Designing an antibody against Immunity protein 7

This site on Immunity protein 7, from Bacillota, poses a problem of mixed chemistry. Its largely helical surface sets oily side chains among lysines, glutamates and amides. A binder must shield the oily groups from water while replacing the hydrogen bonds of any polar groups it buries.

Target sequence: MYEFHGWATIRETYGSTEENNIKEIVENIKKFIEKLNWNGGLIDLRAINGEYQLSISGMSNHKGKDAEDVLKLYSFVGNVAQGSYGILYVRDDEDTNGYENKFQVFVLAKGKISHEEDSFLSPCVPVVEE

Starting antibody variable domains: VH: EVKLQESGPGLVAPSQSLSITCTVSGFSLSDTDLNWVRQPPGKGLEWLGMIGSDGSTYYNSALKSRLSISKDNSKSQVFLKMNSLQTDDTARYYCARLGSNPYNKLKSYWGQGTSVTVSS VL: DIELTQSPASLAVSLGQRATISCRASKSVEDGFLDRLFWYQQKPGQPPKLLIYLAEFEASGVPDRFWGSGSGTDFTLNIHPVEEEDAATYYCQHSYDSTITFGAGTKLEIK

Backbone model:
Amino acid sequence: MYEFHGWATIRETYGSTEENNIKEIVENIKKFIEKLNWNGGLIDLRAINGEYQLSISGMSNHKGKDAEDVLKLYSFVGNVAQGSYGILYVRDDEDTNGYENKFQVFVLAKGKISHEEDSFLSPCVPVVEE
Amino acid sequence: EVKLQESGPGLVAPSQSLSITCTVSGFSLSDTDLNWVRQPPGKGLEWLGMIGSDGSTYYNSALKSRLSISKDNSKSQVFLKMNSLQTDDTARYYCARLGSNPYNKLKSYWGQGTSVTVSS
Amino acid sequence: DIELTQSPASLAVSLGQRATISCRASKSVEDGFLDRLFWYQQKPGQPPKLLIYLAEFEASGVPDRFWGSGSGTDFTLNIHPVEEEDAATYYCQHSYDSTITFGAGTKLEIK
């Protein structure tokens, strides 16, 4: 089972109140999403109270192309909209690097994605008192 | 409207220095990286270096010892200086916003370029 | 430094056919899950014009008949159908690790 859940607020800059190109940036994020040919979950990008919000949720039997595509989307957002911030939780119960019983957390901030340890939802299956 | 315009000497004697000014309009140099690229007649493009929005500079490693890039944000000008010119430095010199600008990666903007001939 | 090798150096393509241009990097240009590779078109007497950014995305105002593909070290630019106005020299460019290199160029002629 491979699952991912996340969101991002789209911002052109993180240090300016002027967002002169936000509509063009959002249009290119929409084109990016269209090119992904997404078929395994929810991708929703809309304006809410004057802020553009990205919502993502998906689930597959196995890790596949969608796993790379969701991270690529977050990285693309960071590249074209450097003020954006958000988070993505990922679980792969077939992981071979010690994450089969943990969420992997990816934080989008300041144009970059960072991999962080999950302090809230992991372990996914309790390991004590079986 | 975004515009970039190069202004340079045209003809330079060997061993002398080249100075080219890029004057920009339609955007702020404090928000944008600016690149210098040259093209010898009939040949390909060669990146020379870049000055970042924060004033950081990066140079082509092969030319670094001869290059200096600076800018004046208030005058909307970027300056290229190149020392010890030789005949193989003959080229058209461009200033450009390449696809590495964090605020506008969807388009590149180039000046017309200025022709520089190094000849005795 | 990362070298970019373009092939072929030149090609001739009939109107309406497909042109395929290759760019190979001496090492991966992927950073942050994105390939830092770009394609430019340059017509004689003009500065270059950006066609494709981040390997596969069309720049503003670029027709759908241009598309890029590839990842890591191997990239292609495709033009289909080829039109007369596409006669130009095409360059790939990387922006990996704050450095920039251009390929040597590929000249496209319409026969």
């Amino acid at each position: 089972m491979y699952e991912f859940h996340g969101w991002a607020t789209i911002r052109e800059t993180y240090g300016s109140t002027e967002e002169n190109n936000i509509k063009e940036i959002v249009e290119n994020i929409k084109k990016f999403i269209e090119k992904l040919n997404w078929n395994g979950g929810l991708i929703d990008l809309r304006a809410i109270n004057g802020e553009y919000q990205l919502s993502i949720s998906g689930m597959s039997n196995h890790k596949g192309k969608d796993a790379e595509d969701v991270l690529k989307l977050y990285s693309f957002v960071g590249n074209v909209a450097q003020g954006s911030y958000g988070i993505l939780y990922v679980r792969d119960d077939e992981d071979t690097n010690g994450y089969e019983n943990k969420f992997q957390v990816f934080v989008l901030a300041k144009g970059k994605i960072s991999h962080e340890e999950d302090s809230f939802l992991s372990p996914c299956v309790p390991v004590v008192e079986e | 409207e975004v515009k970039l315009q190069e202004s340079g000497p045209g003809l330079v004697a060997p061993s002398q220095s080249l100075s080219i000014t890029c004057t920009v309009s339609g955007f702020s140099l404090s928000d944008t990286d600016l690149n210098w690229v040259r093209q010898p007649p009939g040949k390909g493009l060669e990146w020379l270096g870049m000055i970042g929005s924060d004033g950081s500079t990066y140079y082509n490693s092969a030319l670094k010892s001869r290059l200096s890039i600076s800018k004046d944000n208030s005058k909307s000008q970027v300056f290229l200086k190149m020392n010890s010119l030789q005949t193989d430095d003959t080229a058209r010199y461009y200033c450009a916003r390449l696809g590495s600008n964090p605020y506008n990666k969807l388009k590149s903007y180039w000046g017309q370029g200025t022709s520089v001939t190094v000849s005795s | 430094d990362i070298e970019l090798t373009q092939s072929p150096a030149s090609l001739a393509v009939s109107l309406g056919q497909r042109a395929t241009i290759s760019c190979r990097a001496s090492k991966s240009v992927e950073d942050g899950f994105l390939d830092r590779l770009f394609w430019y078109q340059q017509k004689p007497g003009q500065p270059p014009k950006l066609l494709i950014y981040l390997a596969e995305f069309e720049a503003s105002g670029v027709p759908d008949r241009f598309w890029g593909s590839g990842s890591g070290t191997d990239f292609t630019l495709n033009i289909h159908p080829v039109e007369e106005e596409d006669a130009a020299t095409y360059y790939c460019q990387h922006s990996y690790d704050s450095t920039i290199t251009f390929g040597a160029g590929t000249k496209l002629e319409i026969k």

All structures here are computed, and the effect of each edit is inferred from a modelled interface rather than measured. The prefixes H: and L: mark the antibody's heavy and light chains, and residues without a prefix belong to the target. Numbering is sequential along each chain. Each mutant is made from the running best, initially the starting antibody, and compared with it.

Does binding survive L:E58Y intact?

Prediction: No, it weakens. In the binding loop CDR-L2, L:Glu58 forms a salt bridge with Lys35. Tyrosine lacks the negative charge, which may explain the loss, though the mutant's placement is too uncertain to reveal its contacts.

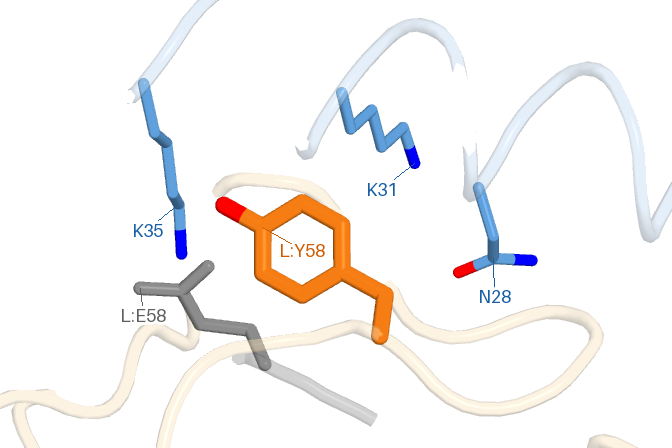
L:E58Y near Asn28, Lys31 and Lys35, with the old side chain gray, the new one orange and target residues blue. Each close-up shows one of several predicted models, with close polar atoms joined by dashes; some don't hold up in repeat predictions, and the text doesn't count them.

Is binding lost with L:G32Q?

Prediction: No, there is a large gain. L:Gly32, in CDR-L1, offers only a backbone hydrogen bond to Ser75. Glutamine keeps that bond, lies against Lys112 and Ile113, and hydrogen bonds to the Ile113 backbone. Its length and amide tip appear well matched to this strand. Elsewhere, H:Leu106 gains contact with Ile25 and L:Leu54 with Asn79. This mutant becomes the running best.

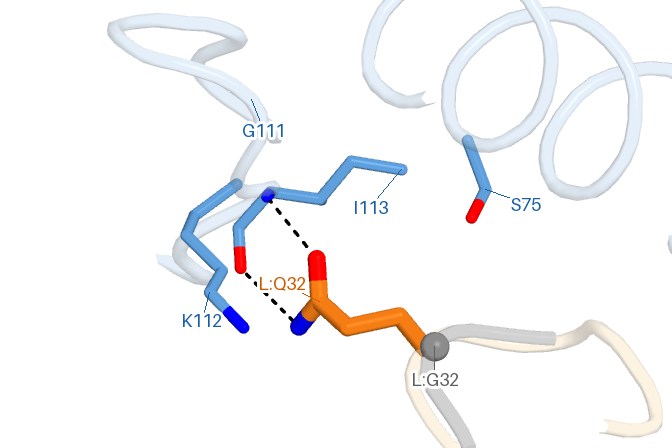
L:G32Q beside Ser75, Gly111, Lys112 and Ile113.

Suppose H:P102K is introduced. What happens to binding?

Prediction: Probably little change. In CDR-H3, H:Pro102 rests against Gln82, whereas lysine only grazes Asn79. The proline's contact seems to contribute little, and the running best stays.

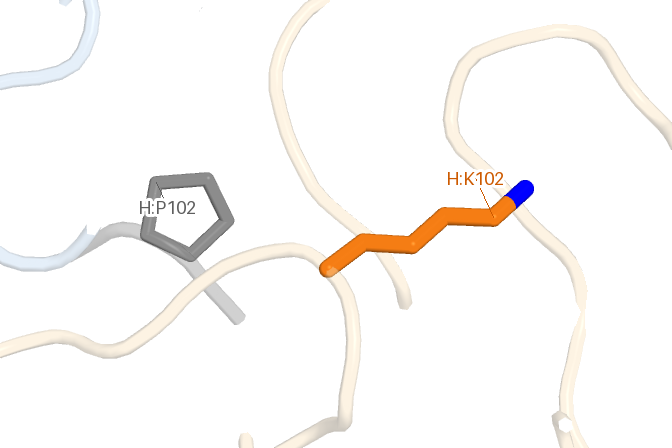
H:P102K, with the earlier binder overlaid on the new pose.

Do L:Q32T and L:L54T make this antibody a weaker binder?

Prediction: Yes, much weaker. The edits replace the glutamine that reaches Lys112 and Ile113 and the CDR-L2 leucine that meets Asn79. Threonine may be too short for either job, but the complex cannot be modelled reliably, and neither edit is tested alone.

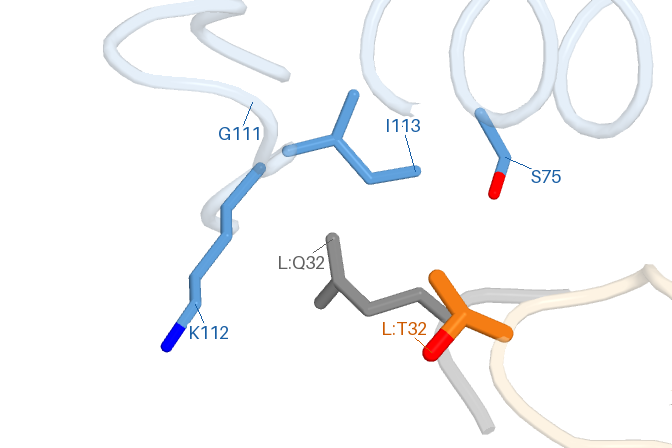
L:Q32T beside Ser75, Lys112 and Ile113.

Does binding survive L:L34K and L:F57W intact?

Prediction: No, it weakens sharply. L:Leu34, in CDR-L1, nestles against Lys72, Ser75 and Phe76, while L:Phe57, in CDR-L2, meets Phe32 and Phe76. A new positive charge beside Lys72 could be repelled, and tryptophan adds bulk. Without a dependable pose, either explanation is tentative.

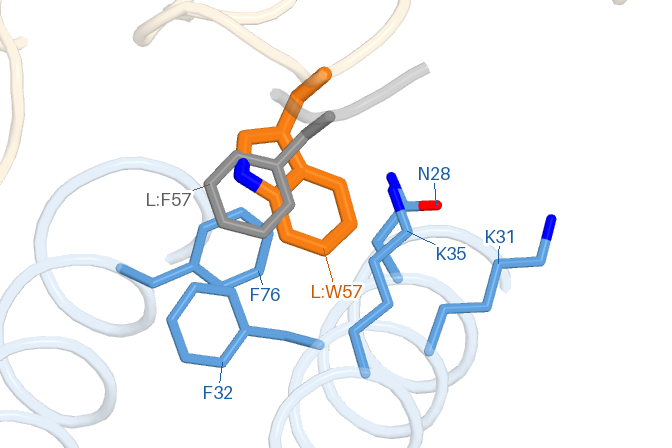
L:F57W near Phe32, Lys35 and Phe76.

Is binding lost with H:L106Y?

Prediction: No, it is preserved. This CDR-H3 leucine touches Glu24, Ile25 and Asn28. Tyrosine instead lies against Val80 and Asn79, hydrogen bonding to the latter. H:Pro102 also reaches Asn79, but some light-chain contacts disappear, including that of L:Phe57 with Phe76. Gains and losses may cancel, and the edit is not kept.

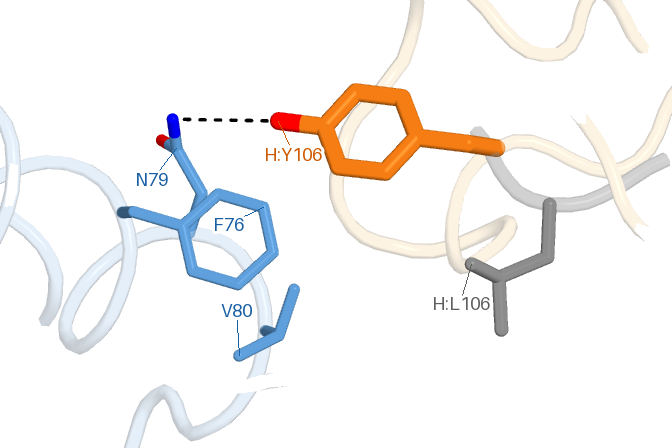
H:L106Y near Phe76, Asn79 and Val80, with the earlier binder overlaid on the new pose.

Suppose H:L106T is introduced instead. What happens to binding?

Prediction: Probably very little. Threonine trades the leucine's contacts for one with Val80. Such different side chains faring alike suggests a tolerant position. Leucine stays.

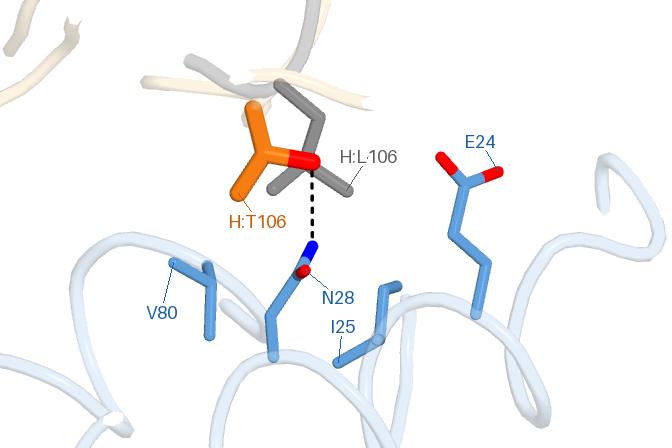
H:L106T among Glu24, Ile25, Asn28 and Val80.

Does L:L34A make the antibody a weaker binder?

Prediction: Yes, far weaker. Alanine removes most of the side chain that covers Lys72, Ser75 and Phe76, and no trustworthy pose emerges. Because this lone edit adds neither charge nor bulk, the likely cause is the loss of leucine's nonpolar packing.

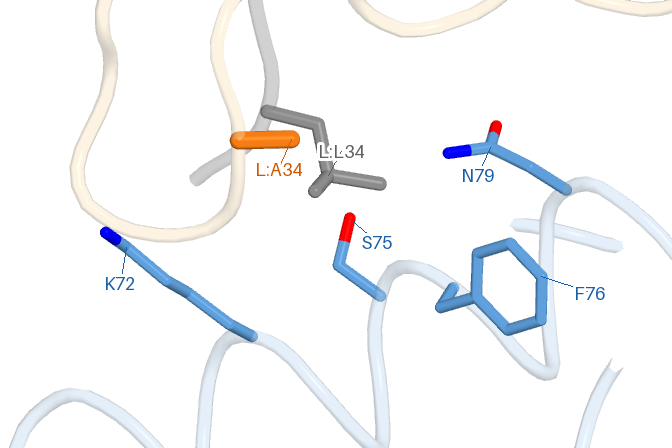
L:L34A beside Lys72, Ser75, Phe76 and Asn79.

Does binding survive H:D31L and L:Q32L intact?

Prediction: No, it weakens. In CDR-H1, H:Asp31 hydrogen bonds to Thr17, whereas leucine merely brushes Tyr14, Gly15 and Thr17. L:Leu32 retains the backbone bond to Ser75 but gives up Lys112 and Ile113, and neighbouring L:Phe33 loses Ile113 too. Both edits remove a hydrogen-bonding group, so either could be responsible.

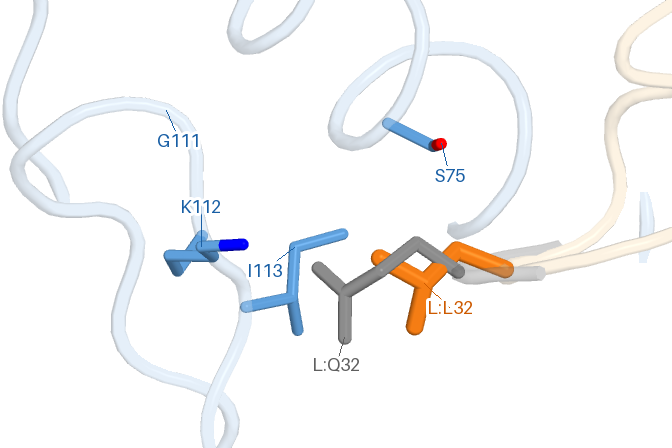
L:Q32L beside Ser75, Lys112 and Ile113.

Is binding lost with L:Q32E and L:F57W?

Prediction: Yes, it declines. Tryptophan keeps Phe32 and Phe76 and adds Lys31 and Lys35, while L:Glu56 gains a salt bridge to Lys35. However, L:Glu32 keeps only the backbone bond to Ser75, and L:Phe33 again loses Ile113. Glutamate has glutamine's length but lacks its hydrogen-bond donor, which may matter at the Ile113 backbone. A cost from tryptophan remains possible.

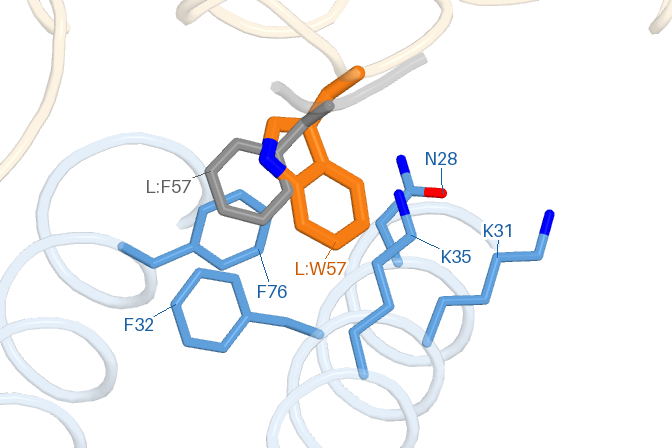
L:F57W among Lys31, Phe32, Lys35 and Phe76.

Suppose H:S30T and H:N104P are introduced. What happens to binding?

Prediction: It likely improves. Neither serine nor threonine at the CDR-H1 position holds a lasting contact with the target, nor does H:Asn104 in CDR-H3. H:Pro104, however, sits against Asn21 and Ile25 and makes a backbone hydrogen bond to Asn28. Its ring may both supply nonpolar surface and steady the loop, though the edits are not tested separately. H:Leu106 lets go of Ile25, and L:Ser60 of Glu24. Both edits join the running best.

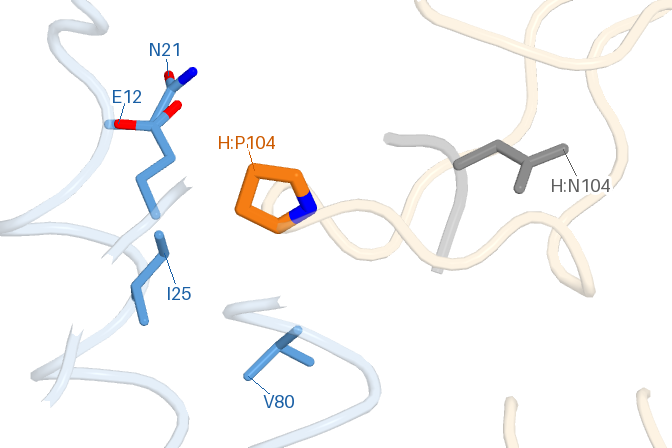
H:N104P near Glu12, Asn21, Ile25 and Val80, with the earlier binder overlaid on the new pose.

Does L:D31Y make the antibody a weaker binder?

Prediction: Yes, weaker. L:Asp31, in CDR-L1, has no persistent target contact, and tyrosine only skims Lys112, while some CDR-H3 contacts rearrange. These changes do not clearly explain the loss.

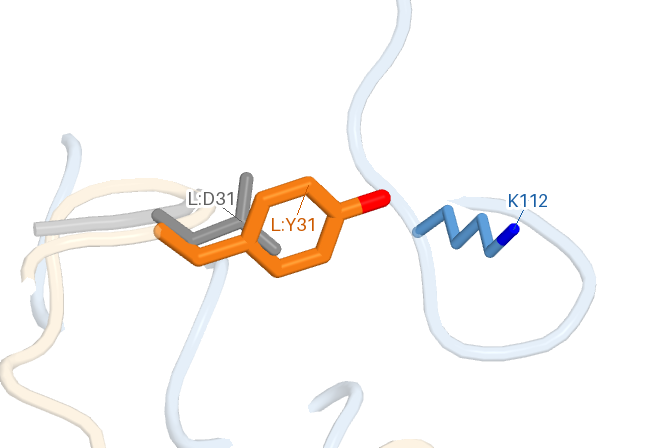
L:D31Y beside Lys112.

Does binding survive L:F33D intact?

Prediction: No, it weakens greatly. L:Phe33, in CDR-L1, fits against Leu71, Lys72, Phe106 and Ile113. Aspartate hardly reaches Leu71 and Lys72, and L:Gln32 loses Lys112. A short, charged group seems a poor substitute for a ring on this mostly oily patch, even with a lysine nearby.

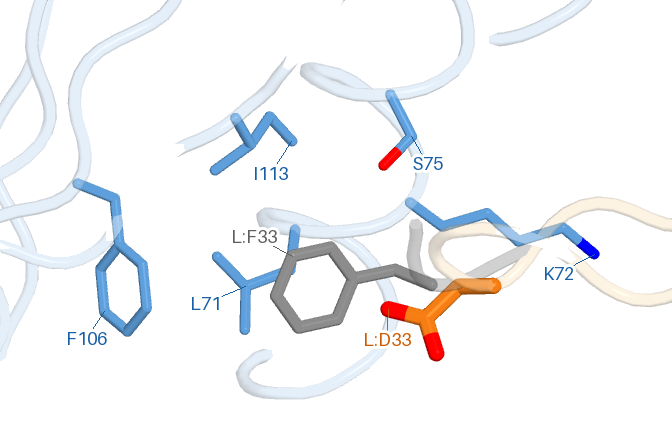
L:F33D among Leu71, Lys72, Phe106 and Ile113.

Is binding lost with H:N101I and H:P102K?

Prediction: Yes, it declines. In CDR-H3, isoleucine makes a backbone hydrogen bond to Gln82, where H:Asn101 has no stable contact. Lysine gives up the proline's packing against Asn79 and Gln82 for a glancing touch on Gln82. The antibody shifts, and H:Pro104 leaves Ile25, a change that a new salt bridge from H:Arg97 to Glu18 apparently cannot offset. Since H:P102K alone is neutral in an earlier background, the isoleucine or the combination is the likelier cause.

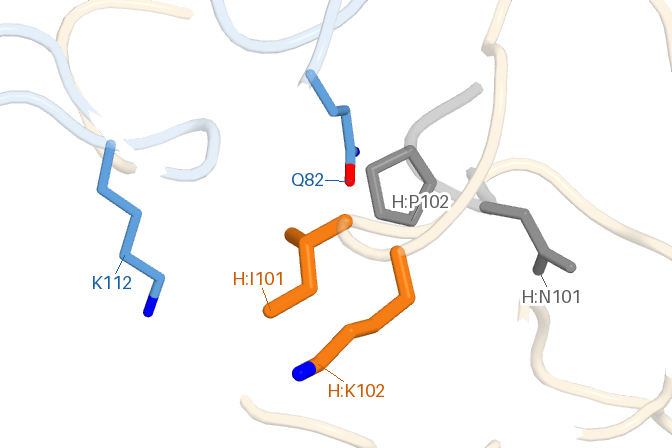
H:N101I and H:P102K near Gln82 and Lys112, with the earlier binder overlaid on the new pose.

Suppose H:P102K is paired with H:K105G. What happens to binding?

Prediction: Probably little change. H:Lys102 retains contact with Gln82. H:Lys105, also in CDR-H3, only brushes Asn21 and Glu24, so glycine presumably sacrifices little. H:Arg97 gains a salt bridge to Glu19, among other exchanges. H:Pro104 loses Ile25 here too, so that loss need not be decisive. The running best is unchanged.

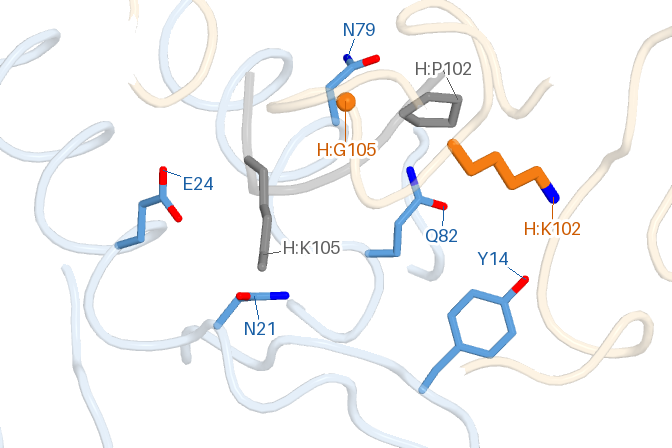
H:P102K and H:K105G near Asn21, Glu24, Asn79 and Gln82.

Do L:F33W and L:L34D make the antibody a weaker binder?

Prediction: Yes, much weaker. Tryptophan keeps Leu71, Lys72 and Ile113 but meets Ser75 in place of Phe106. Aspartate replaces the leucine's packing with hydrogen bonds to Ser75 and Asn79. The antibody moves, and L:Gln32 loses its hold on Ser75 and Lys112. Polar bonds seem unable to replace the leucine's fit, although the larger ring may share the blame.

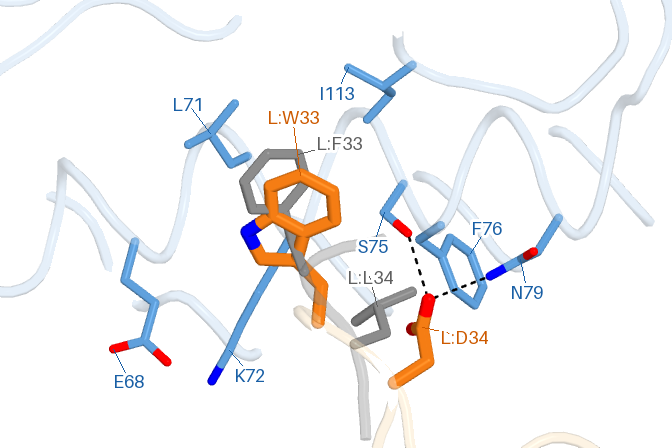
L:F33W and L:L34D near Leu71, Lys72, Ser75, Phe76, Asn79 and Ile113.

Does binding survive H:P102Q and L:L34H intact?

Prediction: No, it falls steeply. H:Gln102 exchanges the proline's packing for a backbone hydrogen bond to Gln82. Histidine touches Phe32, Ser75 and Phe76 and hydrogen bonds to Ser75 and the Phe76 backbone. Yet the pose changes, and L:Gln32 loses Lys112 and its bonds to Ser75 and Ile113. Histidine is the stronger suspect, since every mutant lacking L:Leu34 fares much worse.

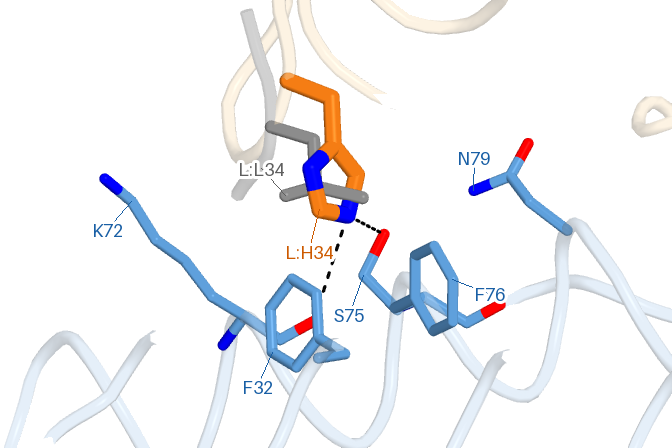
L:L34H among Phe32, Lys72, Ser75, Phe76 and Asn79.

The best design overall carries L:G32Q, H:S30T and H:N104P. It is predicted to bind far better than the starting antibody, with moderate confidence in its modelled interface.

Final sequence: VH: EVKLQESGPGLVAPSQSLSITCTVSGFSLTDTDLNWVRQPPGKGLEWLGMIGSDGSTYYNSALKSRLSISKDNSKSQVFLKMNSLQTDDTARYYCARLGSNPYPKLKSYWGQGTSVTVSS VL: DIELTQSPASLAVSLGQRATISCRASKSVEDQFLDRLFWYQQKPGQPPKLLIYLAEFEASGVPDRFWGSGSGTDFTLNIHPVEEEDAATYYCQHSYDSTITFGAGTKLEIK

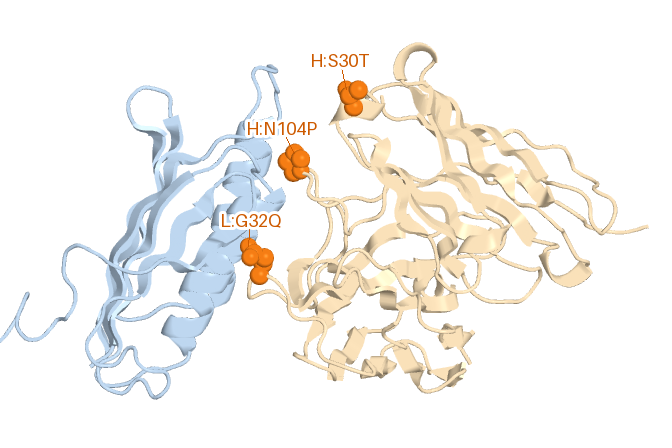
The final complex, with the target pale blue, the binder pale orange and side chains that differ from the start as orange spheres.

The predictions favor an interface anchored by CDR-L1: glutamine at L:32 to reach the Ile113 backbone, phenylalanine at L:33 to cover Leu71, Phe106 and Ile113, and leucine at L:34 to fit against Lys72, Ser75 and Phe76. They also favor glutamate at L:58 opposite Lys35, and proline at H:104 against Asn21 and Ile25, tested only alongside threonine at H:30. Positions H:102, H:105 and H:106 appear more forgiving.

The models argue against a small or polar side chain at L:34, aspartate at L:33, and tyrosine at L:31 or L:58. Extra hydrogen bonds are not expected to help if they come at the cost of the close fit of CDR-L1.